# Substitutions in a nanobody against a Streptomyces regulator

The target is an AfsR/SARP family transcriptional regulator from an unclassified Streptomyces, possibly just one domain of the full protein. The binder is a 124-residue nanobody, numbered sequentially along its chain rather than by an antibody scheme.

Target sequence: MLGPVRVLGADGQEVPLGPPQQRAVLAVLLLQEGCSISYDALVDAVWDSQPPRYVRNVVQKRVSGLRRFLGDAVDLTRAGGGLRLTA

Starting nanobody: QVQLVESVGGLVQPGDSLRLSCAASGPFFDYLAMAWFRQVPGKEREFVSHITTDGSTNYADSVEGRFTISRDSAKRTVYLQMNTLAPEDTAAYYCAAGVPFYYYGPPLFLFISWGQGTLVTVSS

The two are predicted to dock like this:
């Protein structure tokens, strides 16, 4: 289970990169970089056994936020019933 | 998942030194930046130091020159050597593991896992 996800710059200053759940989604995708992760595995990594109601809509909202934040720096695509991030 | 276990802290006198260690288990150690944070009750956790996979280090201004972070990849362990301790260094110290990430500039670190914390008390 992931603990609180905090984003720091090289100087140790915290950098906001969206809401806490969006940062958690990014961390999971980066740990799996280059490989697809299923929606169920992503949900389990981010929310453990306590997913929110309408979790697919929440995941889609967080993915859209990541695309806006990251732009063309990464390739964030659907793959095999899940998601893949390639930087 | 990455699990982190800090060494036992301690009660020390001003001017003393103490070395903390943090053993990591699980995958990804070779990809992770390692860091130390600390927390005084009633306050937010504050950054102390981090070390990247290539050995680059950074320190909070309040500890620079007194604290040293290092890592041992073979032992999957990160260390914090704390010298010249003062009462204001009293806190719970947490080890953290983070994923480095680049997208348009200096690197960012997404810290994903945290230890349970270990108390360091410097008597006043």
């Amino acid at each position: 289970m992931l603990g609180p996800v905090r984003v720091l710059g090289a100087d140790g200053q915290e950098v906001p990169l969206g809401p806490p759940q969006q940062r958690a989604v990014l961390a999971v995708l980066l740990l799996q970089e280059g490989c697809s992760i299923s929606y169920d595995a992503l949900v389990d990594a981010v929310w453990d056994s306590q997913p929110p109601r309408y979790v697919r809509n929440v995941v889609q909202k967080r993915v859209s936020g990541l695309r806006r934040f990251l732009g063309d720096a990464v390739d964030l695509t659907r793959a095999g019933g899940g998601l893949r991030l390639t930087a | 998942q990455v699990q982190l276990v800090e060494s036992v802290g301690g009660l020390v006198q001003p001017g003393d030194s103490l070395r903390l260690s943090c053993a990591a288990s699980g995958p990804f150690f070779d990809y992770l930046a390692m860091a130390w944070f600390r927390q005084v009750p009633g306050k937010e956790r504050e950054f102390v130091s981090h070390i990247t996979t290539d050995g680059s280090t950074n320190y909070a201004d309040s500890v620079e020159g007194r604290f040293t972070i290092s890592r041992d990849s073979a032992k999957r362990t990160v260390y914090l050597q704390m010298n010249t301790l003062a009462p204001e260094d009293t806190a719970a110290y947490y080890c953290a593991a983070g994923v480095p990430f680049y997208y348009y500039g200096p690197p960012l670190f997404l810290f994903i896992s945290w230890g349970q914390g270990t108390l360091v008390t410097v008597s006043s």

The site on the target is largely nonpolar. It includes a strand running from R6 to G9, the loops on either side, helical residues such as A27, L30, L31 and L70, and nearby A73, V74 and L85.

Every structure and every change in binding described here comes from computation, and none has been checked by measurement. Each mutant is built from the best design so far and compared with it. We begin with a nanobody that the modelling cannot place reliably on the target.

1. Q: Is the target predicted to be bound less tightly after Y103Q? A: Yes, less tightly. This substitution in the binder's CDR3 trades an aromatic ring for a polar amide. Losing nonpolar surface could matter at such a greasy site, but neither version has a dependable pose, so no contact explains the result. Y103 stays.

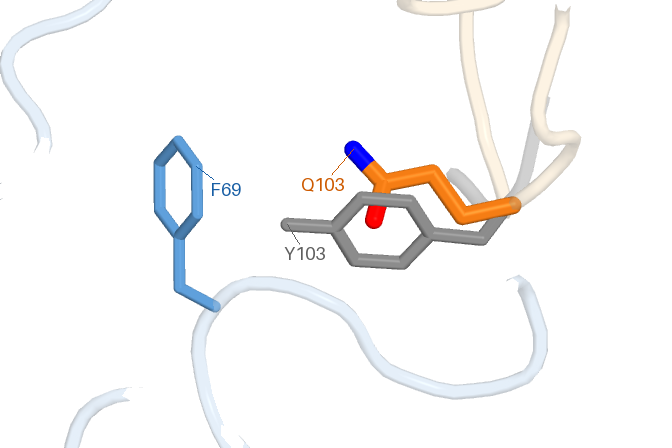
Y103Q near target F69, with the old binder overlaid on the new pose; in the close-ups, old side chains are gray, new ones orange and target residues blue. Here and below, any dashes link polar atoms that lie close in one sampled model; the description keeps to bonds found in a majority of the models.

2. Q: If L108G goes into the binder, is the modelled complex more or less stable? A: Less stable. Glycine removes a hydrophobic side chain from CDR3 and lets the backbone move more freely. Either could be costly, though the pose is uncertain both before and after. We keep L108.

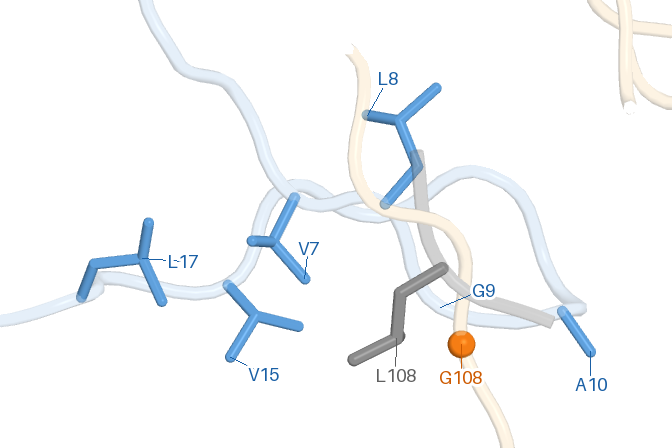
L108G with target V7 to A10, V15 and L17.

3. Q: Does the M34L/L110V mutant gain or lose predicted affinity? A: It gains affinity, and the nanobody now settles into a credible pose. V110, in CDR3, nestles against the target's V7, A27 and L30, where a compact hydrophobic side chain plausibly fits between strand and helix. L34, in CDR1, makes no consistent contact with the target. It could still act indirectly, so neither substitution can take the credit alone. Both are carried forward.

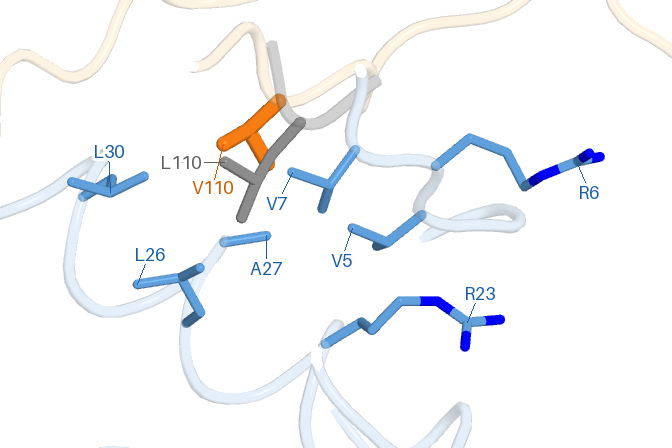
L110V with target V5, R6, V7, R23, L26, A27 and L30.

4. Q: Should we expect a looser hold on the target after F101D? A: Yes, a looser one. In the best design so far, F101 of CDR3 lies against the target's L30, L70, V74 and L85. With aspartate, the pose becomes unreliable. The likely reason is that a small, charged group cannot cover this hydrophobic patch and is costly to pull out of water. F101 remains.

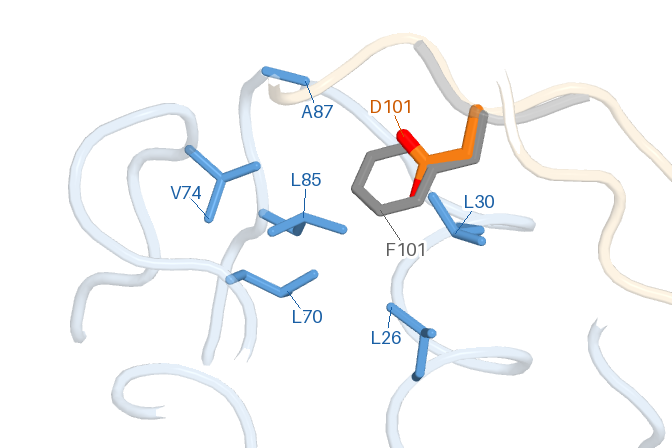
F101D overlaid on the earlier design's pose, with target residues including L30, L70, V74 and L85.

5. Q: With F111Y/I112M in CDR3, is the computed complex more or less stable? A: More stable. Like the phenylalanine before it, Y111 rests on the target's L8 and forms a backbone-to-backbone hydrogen bond with R6. M112 takes over isoleucine's contacts with A27 and L31. The new contacts appear elsewhere, with binder H50 meeting target A10 and binder Y103 meeting target V74. That suggests slightly different seating, although we cannot tell which substitution is responsible. Both join the best design so far.

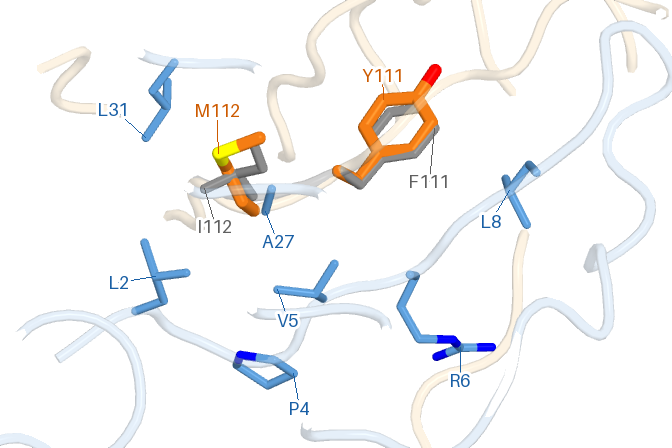
F111Y/I112M with target residues including R6, L8, A27 and L31.

6. Q: Does predicted affinity rise or fall in the L108K mutant? A: It falls sharply. The binder's L108 touches target V7 and V15, while lysine keeps only V15. Further along CDR3, F101 loses contact with the target's A87 and Y103 with V74. A charged side chain seems to suit these valines poorly and to unsettle the rest of the loop. The leucine is retained.

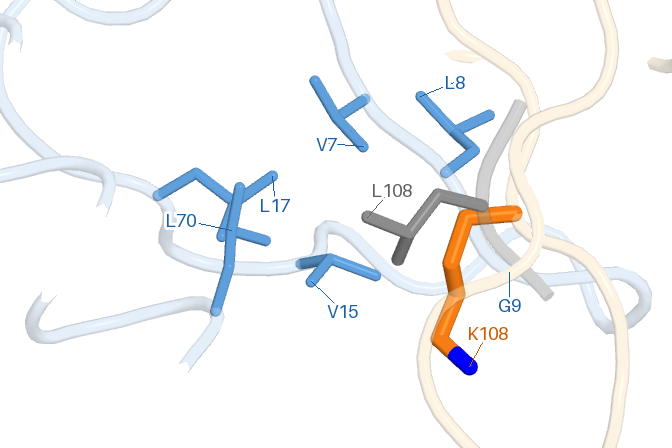
L108K with target V7, L8, G9, V15, L17 and L70.

7. Q: Does the modelling show weaker binding after L108F/Y111V? A: Yes, much weaker. Previously, binder L108 lay against target V7 and V15, and Y111 against L8 while bonding to the backbone of R6. The mutant has no trustworthy pose. Both new residues are hydrophobic, so shape is the likelier problem: phenylalanine may be too bulky, valine too short, or both. Neither is kept.

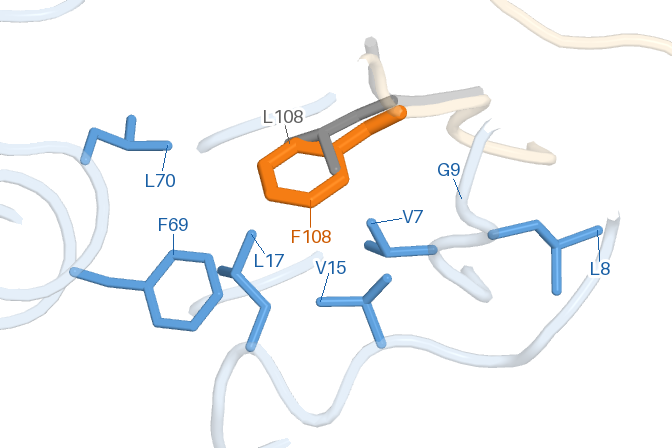
L108F with target residues including V7, V15, L17 and L70.

8. Q: Would F109Y/Y111R make the predicted complex more or less stable? A: Far less stable. Binder residues F109 and Y111 line the target's strand, hydrogen bonding backbone to backbone with L8 and R6 respectively, and F109 also covers G9 and A10. After the substitutions, the nanobody cannot be placed with confidence. Arginine brings positive charge near the target's own R6, and the added hydroxyl at 109 may lack room, but their effects cannot be separated. The pair is dropped.

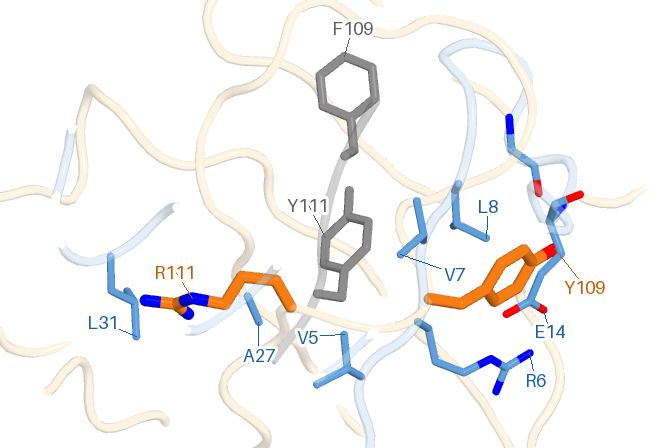
F109Y/Y111R overlaid on the earlier design's pose, with target residues including R6, V7, L8 and G12.

9. Q: Is the F101W mutant expected to gain or lose affinity? A: It loses affinity. Tryptophan holds on to the target's L30, L70 and V74 and reaches L26, but it gives up phenylalanine's contacts with L85 and A87. Taken with the aspartate result, this suggests that the patch needs both a nonpolar side chain and the right shape. We stay with F101.

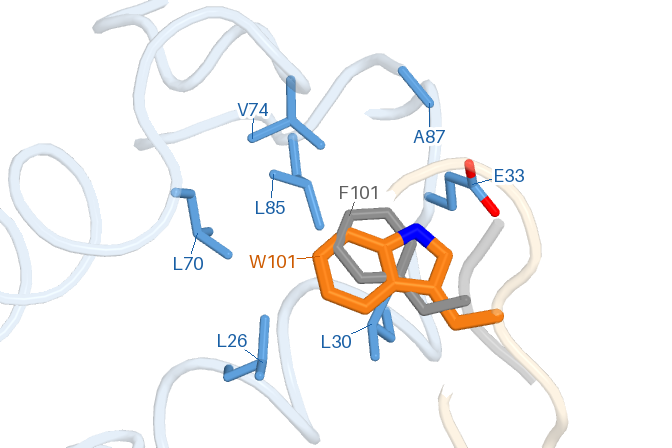
F101W with target L26, L30, E33, L70, V74, L85 and A87.

10. Q: Is the target held less tightly, by prediction, after N58R/V110K? A: Yes, far less tightly. N58, in CDR2, had touched the target's D11 and hydrogen bonded to the backbone of A10, while V110 sat among V7, A27 and L30. No reliable pose survives. Arginine might in principle pair with D11, but lysine would put a charge into a nonpolar recess. That makes V110K the likelier culprit, though it is not tested alone. Both are discarded.

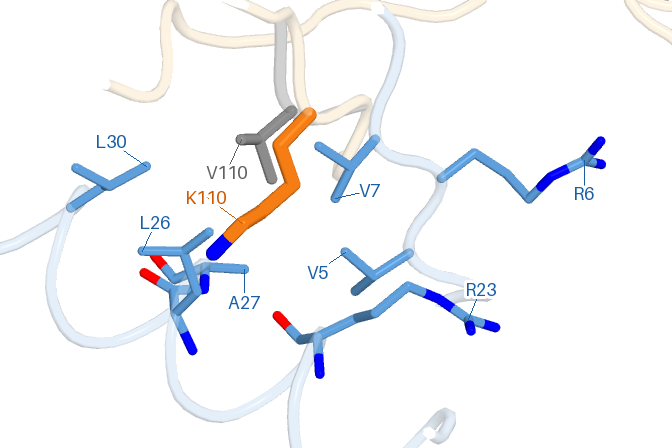
V110K overlaid on the earlier design's pose, with target residues including V7, A27 and L30.

11. Q: If the binder carries Y103D/F109W, is the modelled complex more or less stable? A: Much less stable. Y103 had spread over the target's L70, A73 and V74, and F109 had fitted against G9 and A10. The mutant's placement is uncertain. Aspartate is a poor chemical match for that nonpolar surface, and tryptophan might disturb the backbone bond between position 109 and target L8. Either could contribute, and neither goes forward.

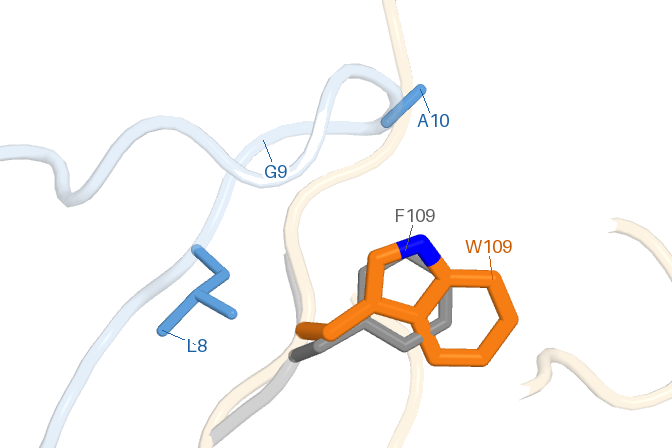
F109W with target L8, G9 and A10.

12. Q: Does Y102I/V110D add to or take from the computed affinity? A: It takes away a great deal, and the pose is no longer dependable. Y102, in CDR3, only grazed the target's A87, whereas V110 was tucked against V7, A27 and L30. Burying a carboxylate there is the more probable cause, although Y102I may contribute. Mutants carrying either sign of charge at 110 have now fared badly, so Y102 and V110 stay.

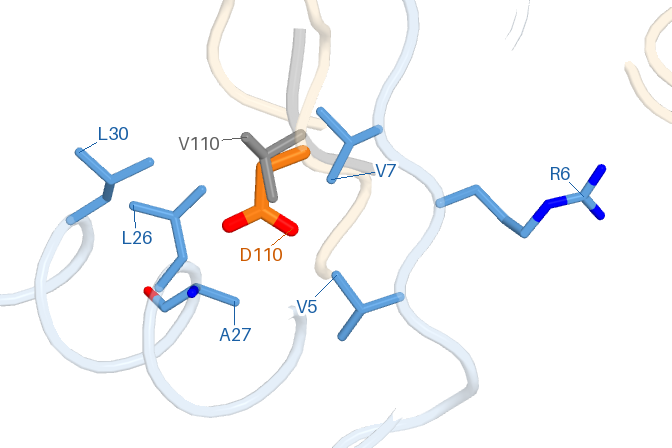
V110D overlaid on the earlier design's pose, with target V5, R6, V7, L26, A27 and L30.

13. Q: Is binding predicted to loosen after N58D? A: No, it is about equally tight. Aspartate still touches the target's D11 but loses asparagine's hydrogen bond to the A10 backbone, and binder F101 slips away from target A87. These contacts apparently count for little here, and even a negative charge beside D11 is tolerated. With no clear gain, N58 is kept.

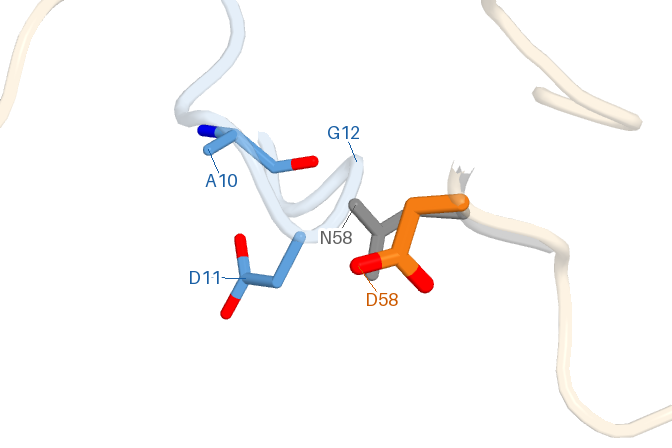
N58D with target A10, D11 and G12.

14. Q: With Y104L in place, is the complex expected to be more or less stable? A: More stable. This CDR3 position contacts the target's A73 whether it holds tyrosine or leucine. Leucine is a reasonable partner for alanine's methyl group, but the unchanged contact does not explain the gain. This mutant becomes the best design so far.

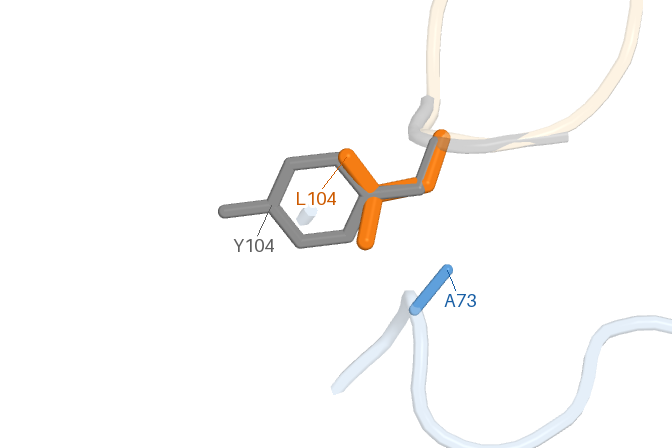
Y104L with target A73.

15. Q: On this updated design, does L108K gain or lose predicted affinity? A: It loses a great deal. Once again, lysine keeps the contact with target V15 but not V7, and binder F101 parts from target A87. Seeing this in both backgrounds strengthens the inference that position 108 needs a nonpolar side chain. L108 stays.

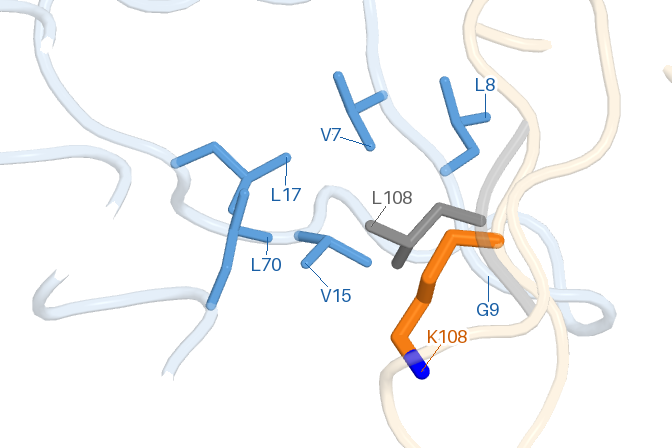
L108K with target V7, L8, G9, V15, L17 and L70.

16. Q: Does the computed grip on the target weaken after L108A? A: Yes, it weakens. Where leucine pressed against the target's V7 and V15, alanine only brushes V7, L8, G9 and V15. Binder F101 also loses target A87, and binder M112 loses a backbone-to-backbone hydrogen bond with target G3. Alanine adds no charge, so leucine's bulk seems to matter too, in line with the earlier glycine result. We keep the leucine.

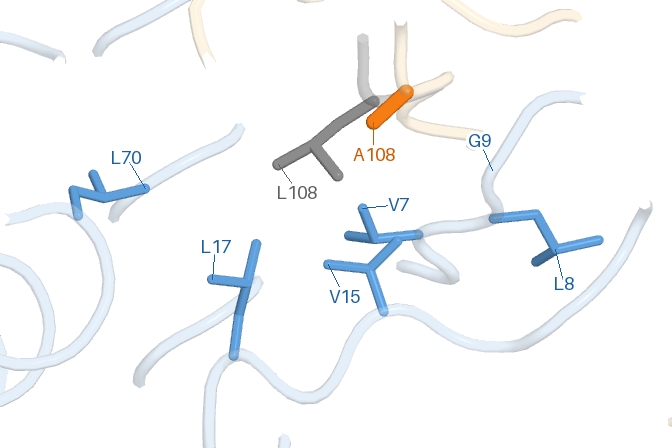
L108A with target V7, L8, G9, V15, L17 and L70.

17. Q: Does L108K/M112A leave the predicted complex more or less stable? A: Far less stable, with no convincing pose. Before the change, binder L108 contacted target V7 and V15, while M112 lay against L2, A27 and L31 and bonded to the backbone of G3. Alanine probably cannot fill methionine's space, but L108K alone is already very damaging, so the cost of M112A is unclear. Neither is adopted.

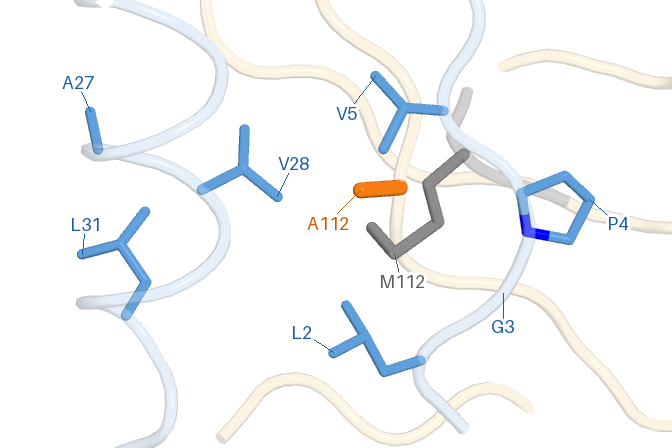
M112A with target L2 to V5, A27, V28 and L31.

18. Q: Does the F28Y mutant gain or lose affinity in the modelling? A: It gains affinity. The substitution adds a hydroxyl to a ring in the binder's CDR1. Neither residue makes a lasting contact with the target, so the interface offers no explanation, and any effect is presumably indirect. Y28 is carried forward.

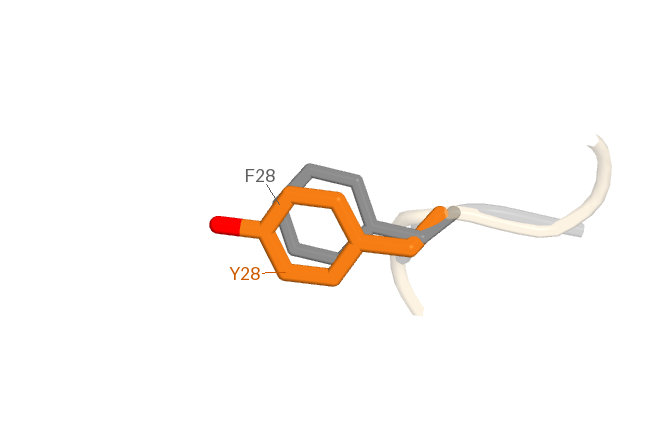
F28Y, with no target residue near enough to be drawn.

The best design overall carries F28Y/M34L/Y104L/L110V/F111Y/I112M. It is predicted to bind far better than the starting nanobody, with moderate confidence in the modelled interface.

Final nanobody: QVQLVESVGGLVQPGDSLRLSCAASGPYFDYLALAWFRQVPGKEREFVSHITTDGSTNYADSVEGRFTISRDSAKRTVYLQMNTLAPEDTAAYYCAAGVPFYYLGPPLFVYMSWGQGTLVTVSS

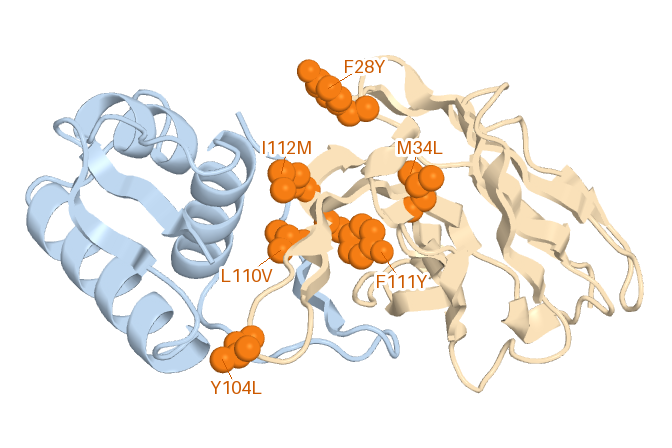
The final complex, with the target in pale blue, the binder in pale orange and side chains that differ from the start as orange spheres.

So what does this target want? The predictions favor a hydrophobic CDR3 that pairs with the target's strand and covers the nonpolar surface beside it. Binder F109 and Y111 supply backbone hydrogen bonds to L8 and R6, and the better designs have phenylalanine at 109 and phenylalanine or tyrosine at 111. Around them, the favored side chains are leucine at 108 against V7 and V15, a compact valine at 110 against V7, A27 and L30, and methionine at 112 against L2, A27 and L31. The evidence for 109 to 112 comes only from paired substitutions.

Earlier in the loop, the predictions favor phenylalanine at 101 on the patch around target L30, L70, V74 and L85, tyrosine at 103 over L70, A73 and V74, and leucine at 104 beside A73. Outside CDR3, binder F37, R45, F47, H50 and W114 contact the target's strand and its flanking loops, but they are untested. Position 58 accepts asparagine or aspartate about equally.

The main thing to avoid is charge in the hydrophobic contacts of CDR3, shown directly at 101 and 108 and suggested by paired substitutions at 103, 110 and 111. Size matters as well: the predictions disfavor shrinking L108 to alanine or glycine, and enlarging F101 to tryptophan.